Scientist: The target is a bacterial acetyltransferase, with the sequence MVTQLKEAFLHGDLIQLVPTNEEDLDFVKMAEQAPENAQFVGDWPREQHRAALSDPDILHFTVFNTSHKRAGYVILTGVSGSDHNINLRRLVVTQKGTGYGTEVLHLVKRVCFESLDAHRLWLDVVDDNTKAQHIYKKAGFVCEGVMRECMRYPDKYKSLIIMSILSQEYDLVK

The starting minibinder is GTVLVILEITAEPEDEGLSLEELEEKARRVFEEVRRKLGEENFEQLLKTFRFESREELVEESARRFKEEGRKRLVFIFPKKR

Modelled complex:
Amino acid sequence: MVTQLKEAFLHGDLIQLVPTNEEDLDFVKMAEQAPENAQFVGDWPREQHRAALSDPDILHFTVFNTSHKRAGYVILTGVSGSDHNINLRRLVVTQKGTGYGTEVLHLVKRVCFESLDAHRLWLDVVDDNTKAQHIYKKAGFVCEGVMRECMRYPDKYKSLIIMSILSQEYDLVK
Amino acid sequence: GTVLVILEITAEPEDEGLSLEELEEKARRVFEEVRRKLGEENFEQLLKTFRFESREELVEESARRFKEEGRKRLVFIFPKKR
């Protein structure tokens, strides 16, 4: 057995990422269930969020702005995997047009590639969520495939677009 | 701002042949050294974050994950106390 200890600083000009605690869970559920987000993100029971807080394979962050107000949350999964393949499972910001989502992505990329030794950071995004797709493309995510009509909605089936960044791609841009 | 501690423990090829008890003894030595490097307050933060009641429970669960689940790597991430 060999050990490595590192420190990572998860703050930027607009926001910081803080490990979620139980006091944040009411906010997390509210942000998840808000109509503008609920159509694009999954719905985890509160107890699933709570269990994630102590799961070593999951990172759960709450986004705080410079006024110390909660402004979103982030979930990363697979962080302990031997393939170094990390999933951006959830990214929700509650204030649009602020640049918060862009800065969250910057901090997530940095912690994944520089602190967690990720080889691949990936996500999926619903095909009609064109704003999120644009933000992900600008952040360096590349479309690698489509899960065709894998989600049933009341009036249609929707697809999931699979996007990723590889470590060598991160190294070229950072 | 918030500072995260990232603790990574990686199994070596030699560890794959060890018994659960031998892995527990190795893990106990590892976490003793981690506690010395972090200090008591930050080691307590590790235990609290992952809901371990004691260092021994953390040792036993870590060894079980390497042996019984076949994990090669464990990563613990938690907020640093100031």
């Amino acid at each position: 057995m060999v050990t490595q200890l590192k420190e990572a600083f998860l703050h930027g000009d607009l926001i910081q990422l803080v490990p979620t605690n139980e006091e944040d869970l009411d906010f997390v559920k509210m942000a998840e269930q808000a109509p503008e987000n609920a159509q694009f993100v999954g719905d985890w029971p509160r107890e699933q969020h709570r269990a994630a807080l102590s799961d070593p394979d999951i990172l759960h962050f709450t986004v705080f702005n410079t006024s110390h107000k909660r402004a979103g949350y982030v979930i990363l999964t697979g962080v302990s995997g031997s393939d170094h393949n990390i999933n951006l499972r959830r990214l929700v910001v509650t204030q649009k047009g602020t640049g918060y989502g862009t800065e969250v992505l910057h901090l997530v990329k940095r912690v994944c590639f520089e602190s967690l030794d990720a080889h691949r950071l990936w996500l999926d995004v619903v095909d009609d969520n064109t704003k999120a797709q644009h933000i992900y493309k600008k952040a360096g995510f590349v479309c690698e495939g489509v899960m065709r009509e894998c989600m049933r909605y009341p009036d249609k089936y929707k697809s999931l677009i699979i996007m990723s960044i590889l470590s060598q791609e991160y190294d070229l841009v950072k | 701002g918030t500072v995260l501690v990232i603790l990574e423990i990686t199994a070596e090829p030699e560890d794959e042949g060890l018994s659960l008890e031998e892995l527990e003894e190795k893990a106990r030595r590892v976490f003793e050294e981690v506690r010395r490097k972090l200090g008591e307050e930050n080691f307590e933060q590790l235990l609290k974050t992952f809901r371990f009641e004691s260092r021994e429970e953390l040792v036993e669960e870590s060894a079980r994950r390497f042996k019984e689940e076949g994990r090669k790597r464990l990563v613990f991430i938690f907020p640093k106390k100031r």

Colleague: All the structures and binding outcomes here are computed, not measured.

Scientist: Are the binder edits K26Q and L38A a help, a hindrance or neither?

Colleague: A large predicted hindrance. In the binder's second helix, Lys26 rests against target Met1 and Leu38 against target Leu5. The variant has no reliable pose. Shorter side chains may leave those greasy target residues less covered, though the two edits can't be separated.

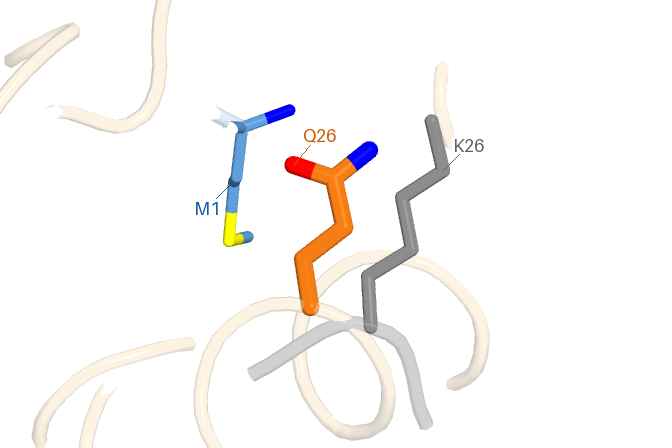
K26Q overlaid on the earlier pose near target Met1, with the old side chain gray, the new one orange and target residues blue. Here and below, any dashes link polar atoms that lie close in one sampled model; the discussion ignores those that don't recur across predictions.

Scientist: How does a variant with I9R and R73S compare with the best design so far?

Colleague: It is predicted to bind far more weakly, with no dependable placement. Binder Ile9, in the first strand, touches target Met1, while Arg73, in the second, hydrogen-bonds to the backbone of target Val79, Gly81 and Leu116. The edits put charge at a hydrophobic contact and remove a long hydrogen-bond donor, and either could be costly.

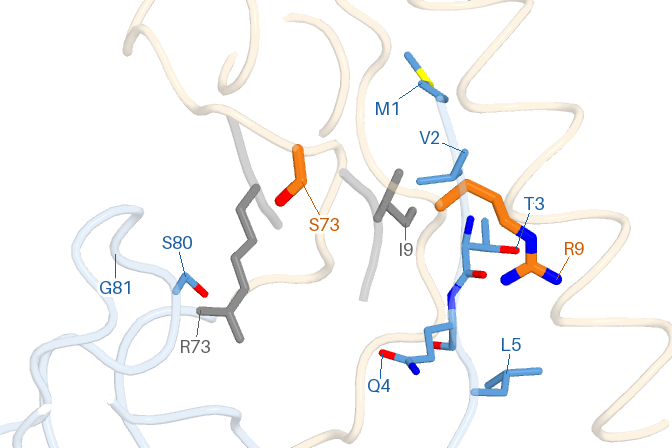
R73S and I9R overlaid on the earlier pose, with target Met1 to Leu5, Ser80 and Gly81.

Scientist: Do A27G and F66I weaken the interaction?

Colleague: No, the modelled interaction is essentially unaffected. Binder Ala27 and Phe66, in the second and fourth helices, both meet target Met1. Gly27 only grazes it, but Ile66 keeps a hydrophobic contact, so an aromatic ring seems optional there. Binder Arg71 also gains a salt bridge to target Asp57. Neither edit is kept.

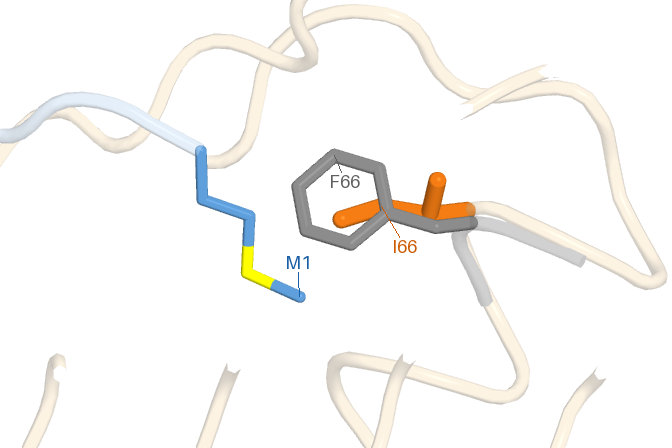
F66I beside target Met1.

Scientist: Is L4A with K37Q an improvement?

Colleague: No, the prediction is a setback. Binder Leu4, in the first strand, lies against target Leu10, Pro19 and Phe61. Alanine keeps the backbone hydrogen bond to target Ala8 but reaches only Leu10 of that patch. Binder Gln37 still touches target Leu5, as the lysine does, so I suspect the underfilled patch.

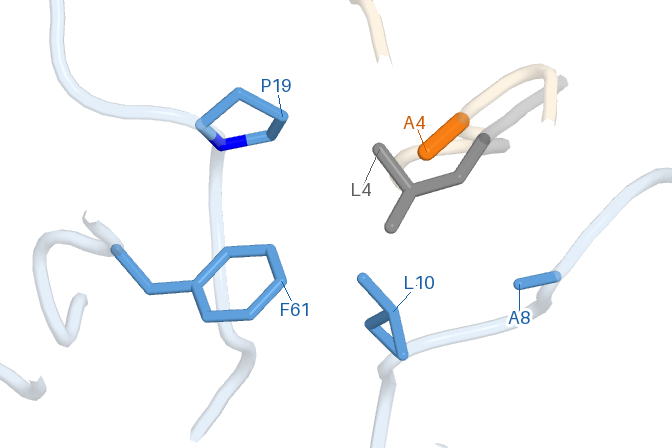
L4A with target Ala8, Leu10, Pro19 and Phe61.

Scientist: Do V5A and L7H make a better or a worse binder?

Colleague: A much worse one, as computed. Both sit in the binder's first strand, where Leu7 packs against target Leu5 and Val5 only brushes the target. No convincing complex emerges. Histidine is a more polar partner for leucine, and alanine favors strands less than valine, so both may contribute.

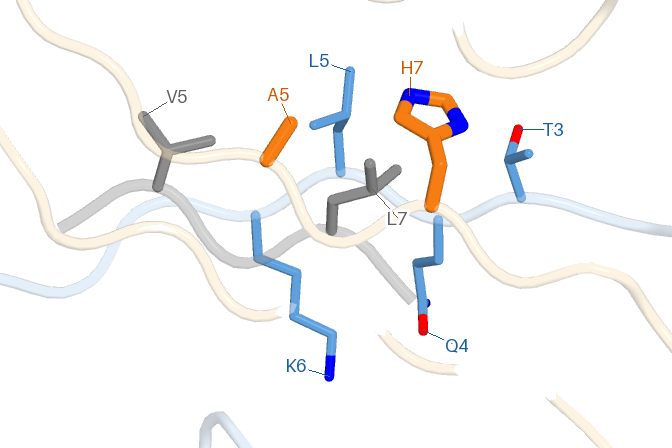
L7H and V5A overlaid on the earlier pose, with target Thr3 to Lys6.

Scientist: What happens when the binder carries I9W and F50Q?

Colleague: Predicted binding deteriorates sharply, and the pose becomes uncertain. Binder Phe50, in the third helix, lies against target Ser54 and Pro56. Glutamine gives up a flat, nonpolar surface well suited to proline, while tryptophan at binder position 9 may crowd target Met1.

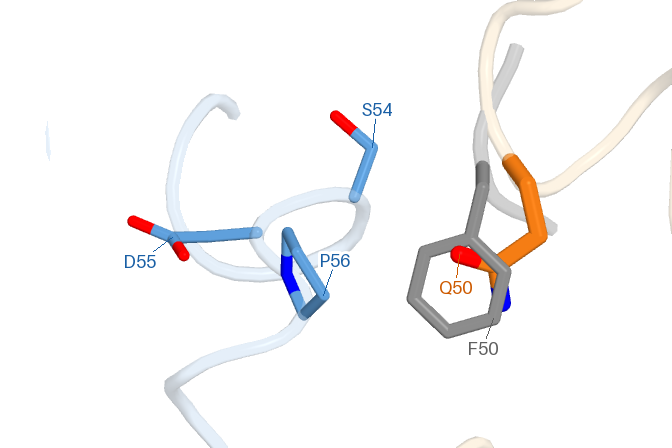
F50Q overlaid on the earlier pose, with target Ser54, Asp55 and Pro56.

Scientist: What's your verdict on I9W paired with F50L?

Colleague: A severe hindrance in the prediction, again without a trustworthy pose. Keeping binder position 50 hydrophobic doesn't rescue the design. That casts suspicion on the shared Trp9, although leucine may also be a poor substitute for the ring against target Pro56.

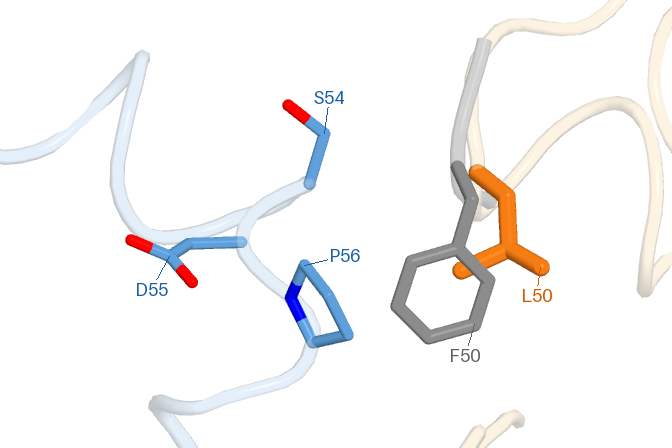
F50L with target Ser54, Asp55 and Pro56.

Scientist: How does the variant with L4F and K26G compare?

Colleague: It is expected to bind more weakly. Binder Phe4 still touches target Leu10 and Pro19 but loses Phe61, and binder Gly26 hardly reaches target Met1. Shape may matter more than bulk at position 4, though glycine could also loosen the second helix.

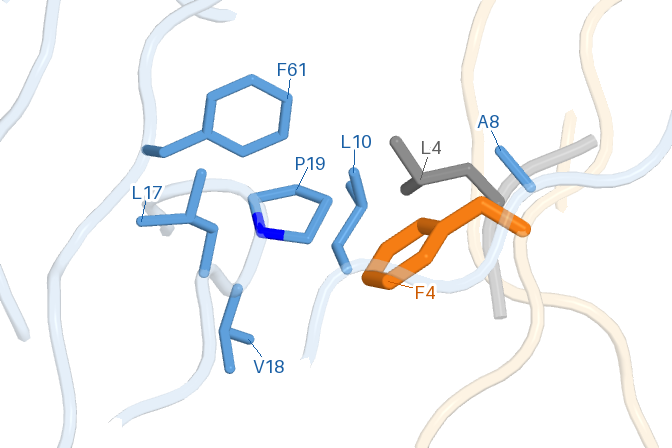
L4F with target Ala8, Leu10, Pro19 and Phe61.

Scientist: Do S62T and V75L weaken the interaction?

Colleague: No, the predicted interaction tightens, and this becomes the best design so far. In the binder's second strand, Leu75 touches target Val79 as well as Ser80, though it gives up valine's backbone hydrogen bond to Ser80. Binder position 62, in the fourth helix, has no lasting target contact as serine or threonine. The wider hydrophobic contact may help, but an indirect effect of Thr62 is possible too.

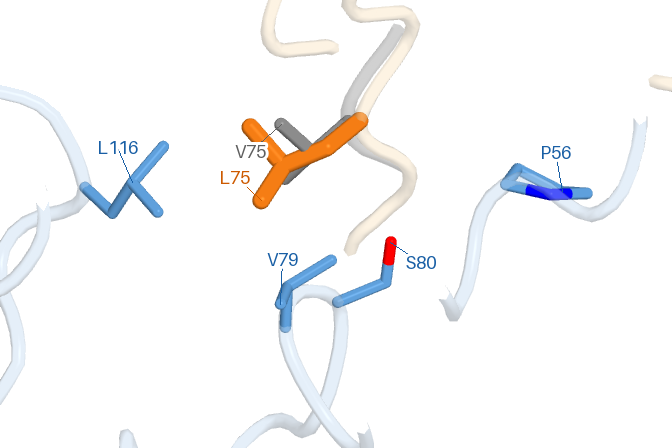
V75L with target Pro56, Val79, Ser80 and Leu116.

Scientist: Is T10F with L23V an improvement on that?

Colleague: No, it's a big predicted step backward, with no well-defined pose. Binder Thr10 pairs its backbone with target Val2, while Leu23, in the second helix, now only skims target Met1. A bulky ring might disturb the strand pairing, or valine might unsettle the helix.

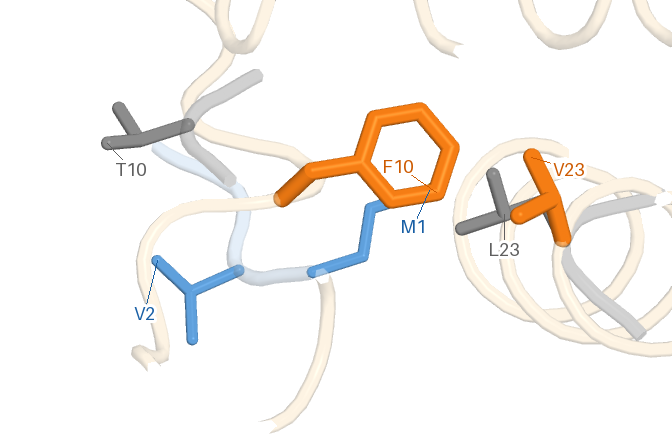
T10F and L23V overlaid on the earlier pose, with target Met1 and Val2.

Scientist: Do T10I and F50V leave us with a better or a worse binder?

Colleague: A far worse one, by prediction. Binder Ile10 keeps the backbone bond to target Val2 and adds side-chain packing against it. Binder Val50, however, loses target Pro56 and scarcely reaches Ser54. That makes the lost ring the likelier cause.

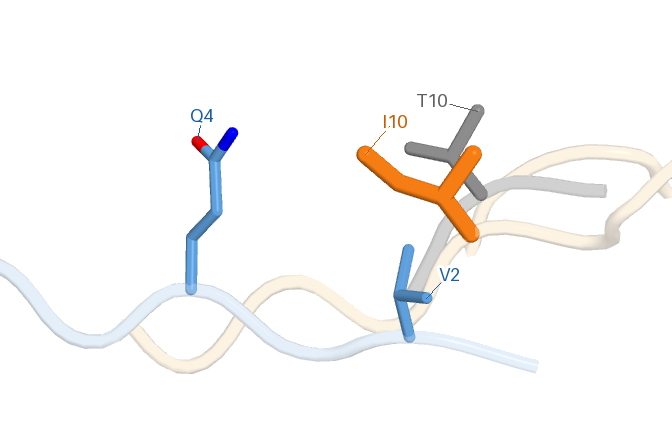
T10I with target Val2 and Gln4.

Scientist: What happens to binding with G1S and R51Q?

Colleague: It probably stays level in the prediction, so neither edit carries forward. The binder's first residue makes only glancing contact either way. Binder Arg51, in a loop, forms a salt bridge with target Glu22 but also sits near the positive target Arg50. Glutamine drops both and still touches target Ser54, so the lost attraction and repulsion may cancel.

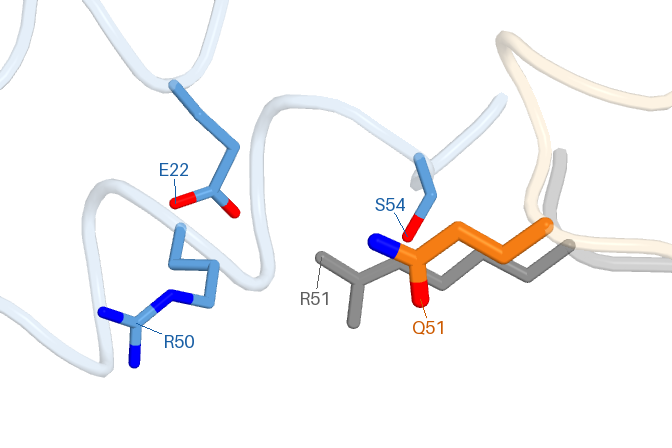
R51Q with target Glu22, Arg50 and Ser54.

Scientist: Would I9Y and R65F help or hinder?

Colleague: They are predicted to hinder greatly, leaving no credible pose. Binder Arg65, in the fourth helix, lies against target Pro56, and a rigid ring may fit there less well. But arginine, tryptophan and tyrosine at binder position 9 all accompany this outcome. The space beside target Met1 may need something compact, though none of those edits appears alone.

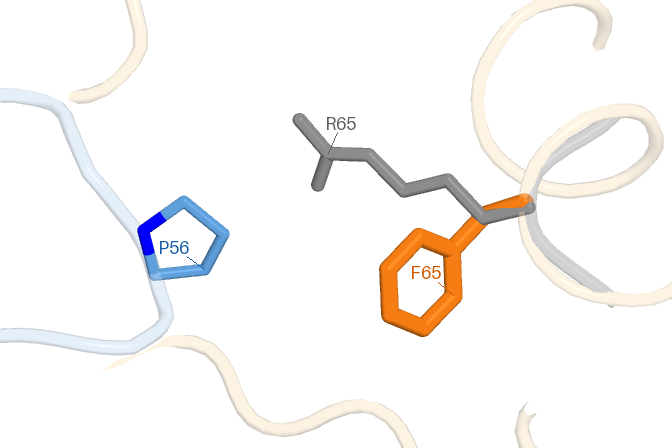
R65F overlaid on the earlier pose beside target Pro56.

Scientist: How does L75V with I77A compare with the best design so far?

Colleague: It is predicted to bind more tightly, and takes over as the best design so far. Restored binder Val75 regains the backbone bond to target Ser80 while keeping contact with Val79. On the same strand, Ala77 still touches target Leu59, and binder Arg73 gains contact with target Ser82. A smaller side chain may let the strand settle better, and Leu75 is evidently dispensable in this setting.

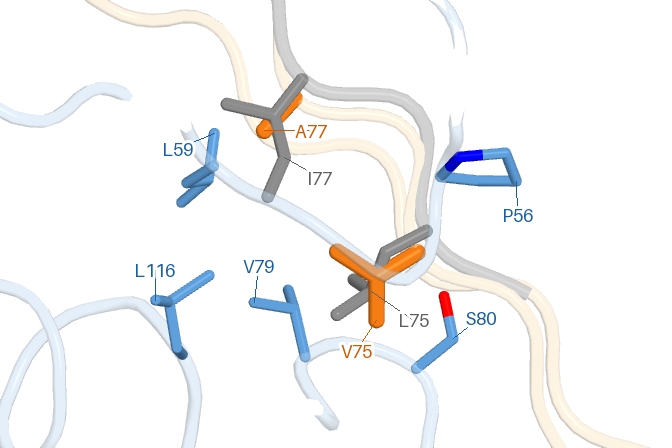
L75V and I77A with target Pro56, Leu59, Val79, Ser80 and Leu116.

Scientist: Do I6W and F50Q weaken the interaction?

Colleague: Yes, greatly, in a prediction that finds no secure pose. Binder Ile6 pairs its backbone with target Lys6 and nestles against target Ser115 and Leu116, where tryptophan may be too big. Gln50 again removes the binder's ring from target Pro56, so Trp6 can't be judged alone.

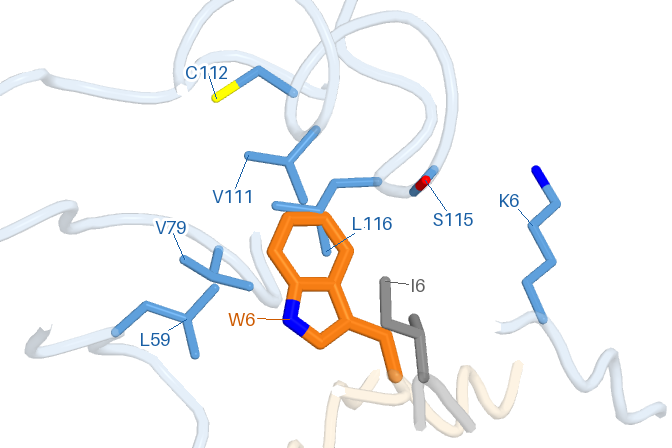
I6W overlaid on the earlier pose, with target Lys6, Val111, Ser115 and Leu116.

Scientist: Is L4N with D15H an improvement?

Colleague: No, it's a major predicted decline. Binder Asn4 keeps the backbone bond to target Ala8 and touches Pro19, but loses Leu10 and Phe61. In the binder's first helix, His15 preserves aspartate's packing and hydrogen bond with target Met1. A polar amide in the hydrophobic patch seems the likelier problem.

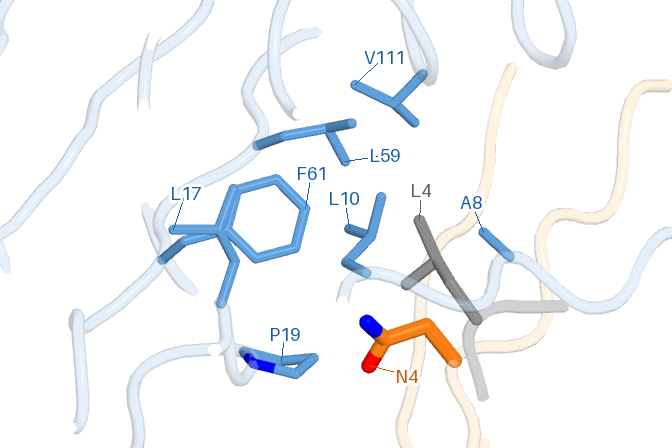
L4N with target Ala8, Leu10, Pro19 and Phe61.

Scientist: Do F50W and R73W make the binder better or worse?

Colleague: Much worse, according to the prediction. Binder Trp50 keeps target Asp55 and Pro56 but loses Ser54. Binder Trp73 lies against target Ser80, Gly81 and His84, without arginine's hydrogen bonds to the backbone of target Val79, Gly81 and Leu116. Packing seems a poor replacement for those bonds, though Trp50 may share the cost.

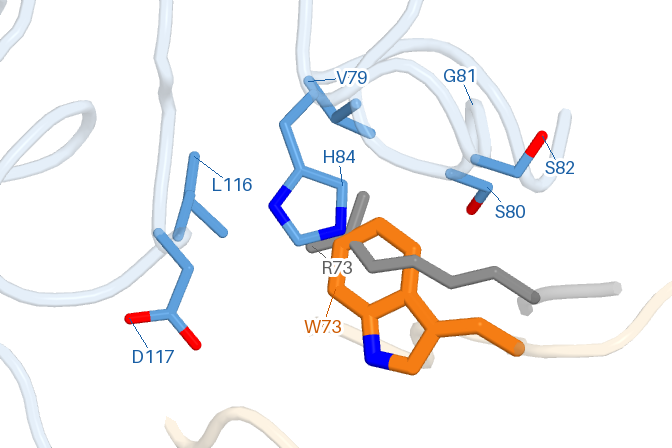
R73W with target Val79 to Ser82, His84, Leu116 and Asp117.

Scientist: What happens when the binder carries E8K and A77V?

Colleague: Predicted binding stays about level, so neither edit is kept. Binder Glu8, in the first strand, sits near the like-charged target Asp117. Lysine makes a salt bridge there and adds hydrogen bonds to target Gln4 and Ser115, but approaches the positive target Lys6. Binder Val77 touches target Leu59, as alanine does. The contacts don't fully explain the lack of gain.

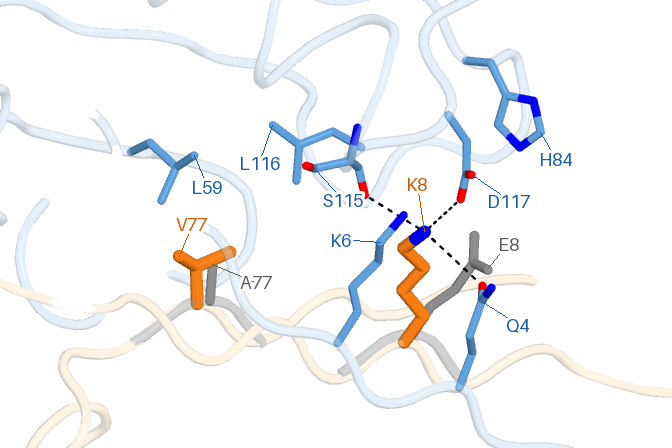
E8K and A77V with target Gln4, Lys6, Leu59, Ser115 and Asp117.

Scientist: Which design comes out best overall?

Colleague: The one from the L75V and I77A step, which differs from the start only by S62T and I77A. It has a confidently modelled interface and is predicted to bind far better than the start. Its sequence is GTVLVILEITAEPEDEGLSLEELEEKARRVFEEVRRKLGEENFEQLLKTFRFESREELVEETARRFKEEGRKRLVFAFPKKR

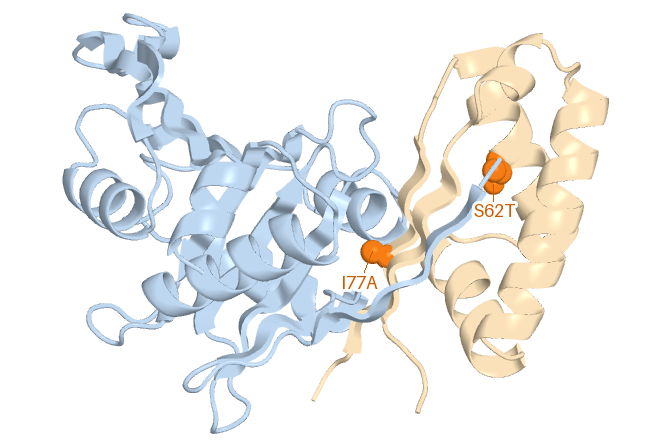
The final complex, with the target pale blue, the binder pale orange and the side chains that differ from the start as orange spheres.

Scientist: So what does this target want from a binder?

Colleague: The predictions favor a strand that pairs through binder positions 4, 6, 8 and 10 with the backbone of target Ala8, Lys6, Gln4 and Val2. They favor medium-sized hydrophobic side chains along it: binder Leu4 for target Leu10 and Phe61, Ile6 for target Leu116, Leu7 for target Leu5, and Ile9 for target Met1, with the binder's helices adding cover over those last two target residues.

Elsewhere they favor binder Phe50 against target Pro56, Arg73 donating hydrogen bonds to the target backbone, Val75 beside target Val79 and Ser80, and a small residue at 77 against target Leu59. Binder Thr62 stays, though its role is unclear. Positions 51 and 66 appear more forgiving, and an added salt bridge doesn't guarantee a gain.

Since the edits come in pairs, the cautions are inferences: avoid bulky rings at binder positions 6 and 9, charge at 9, small, polar or aromatic replacements for Leu4, and giving up Phe50 or Arg73.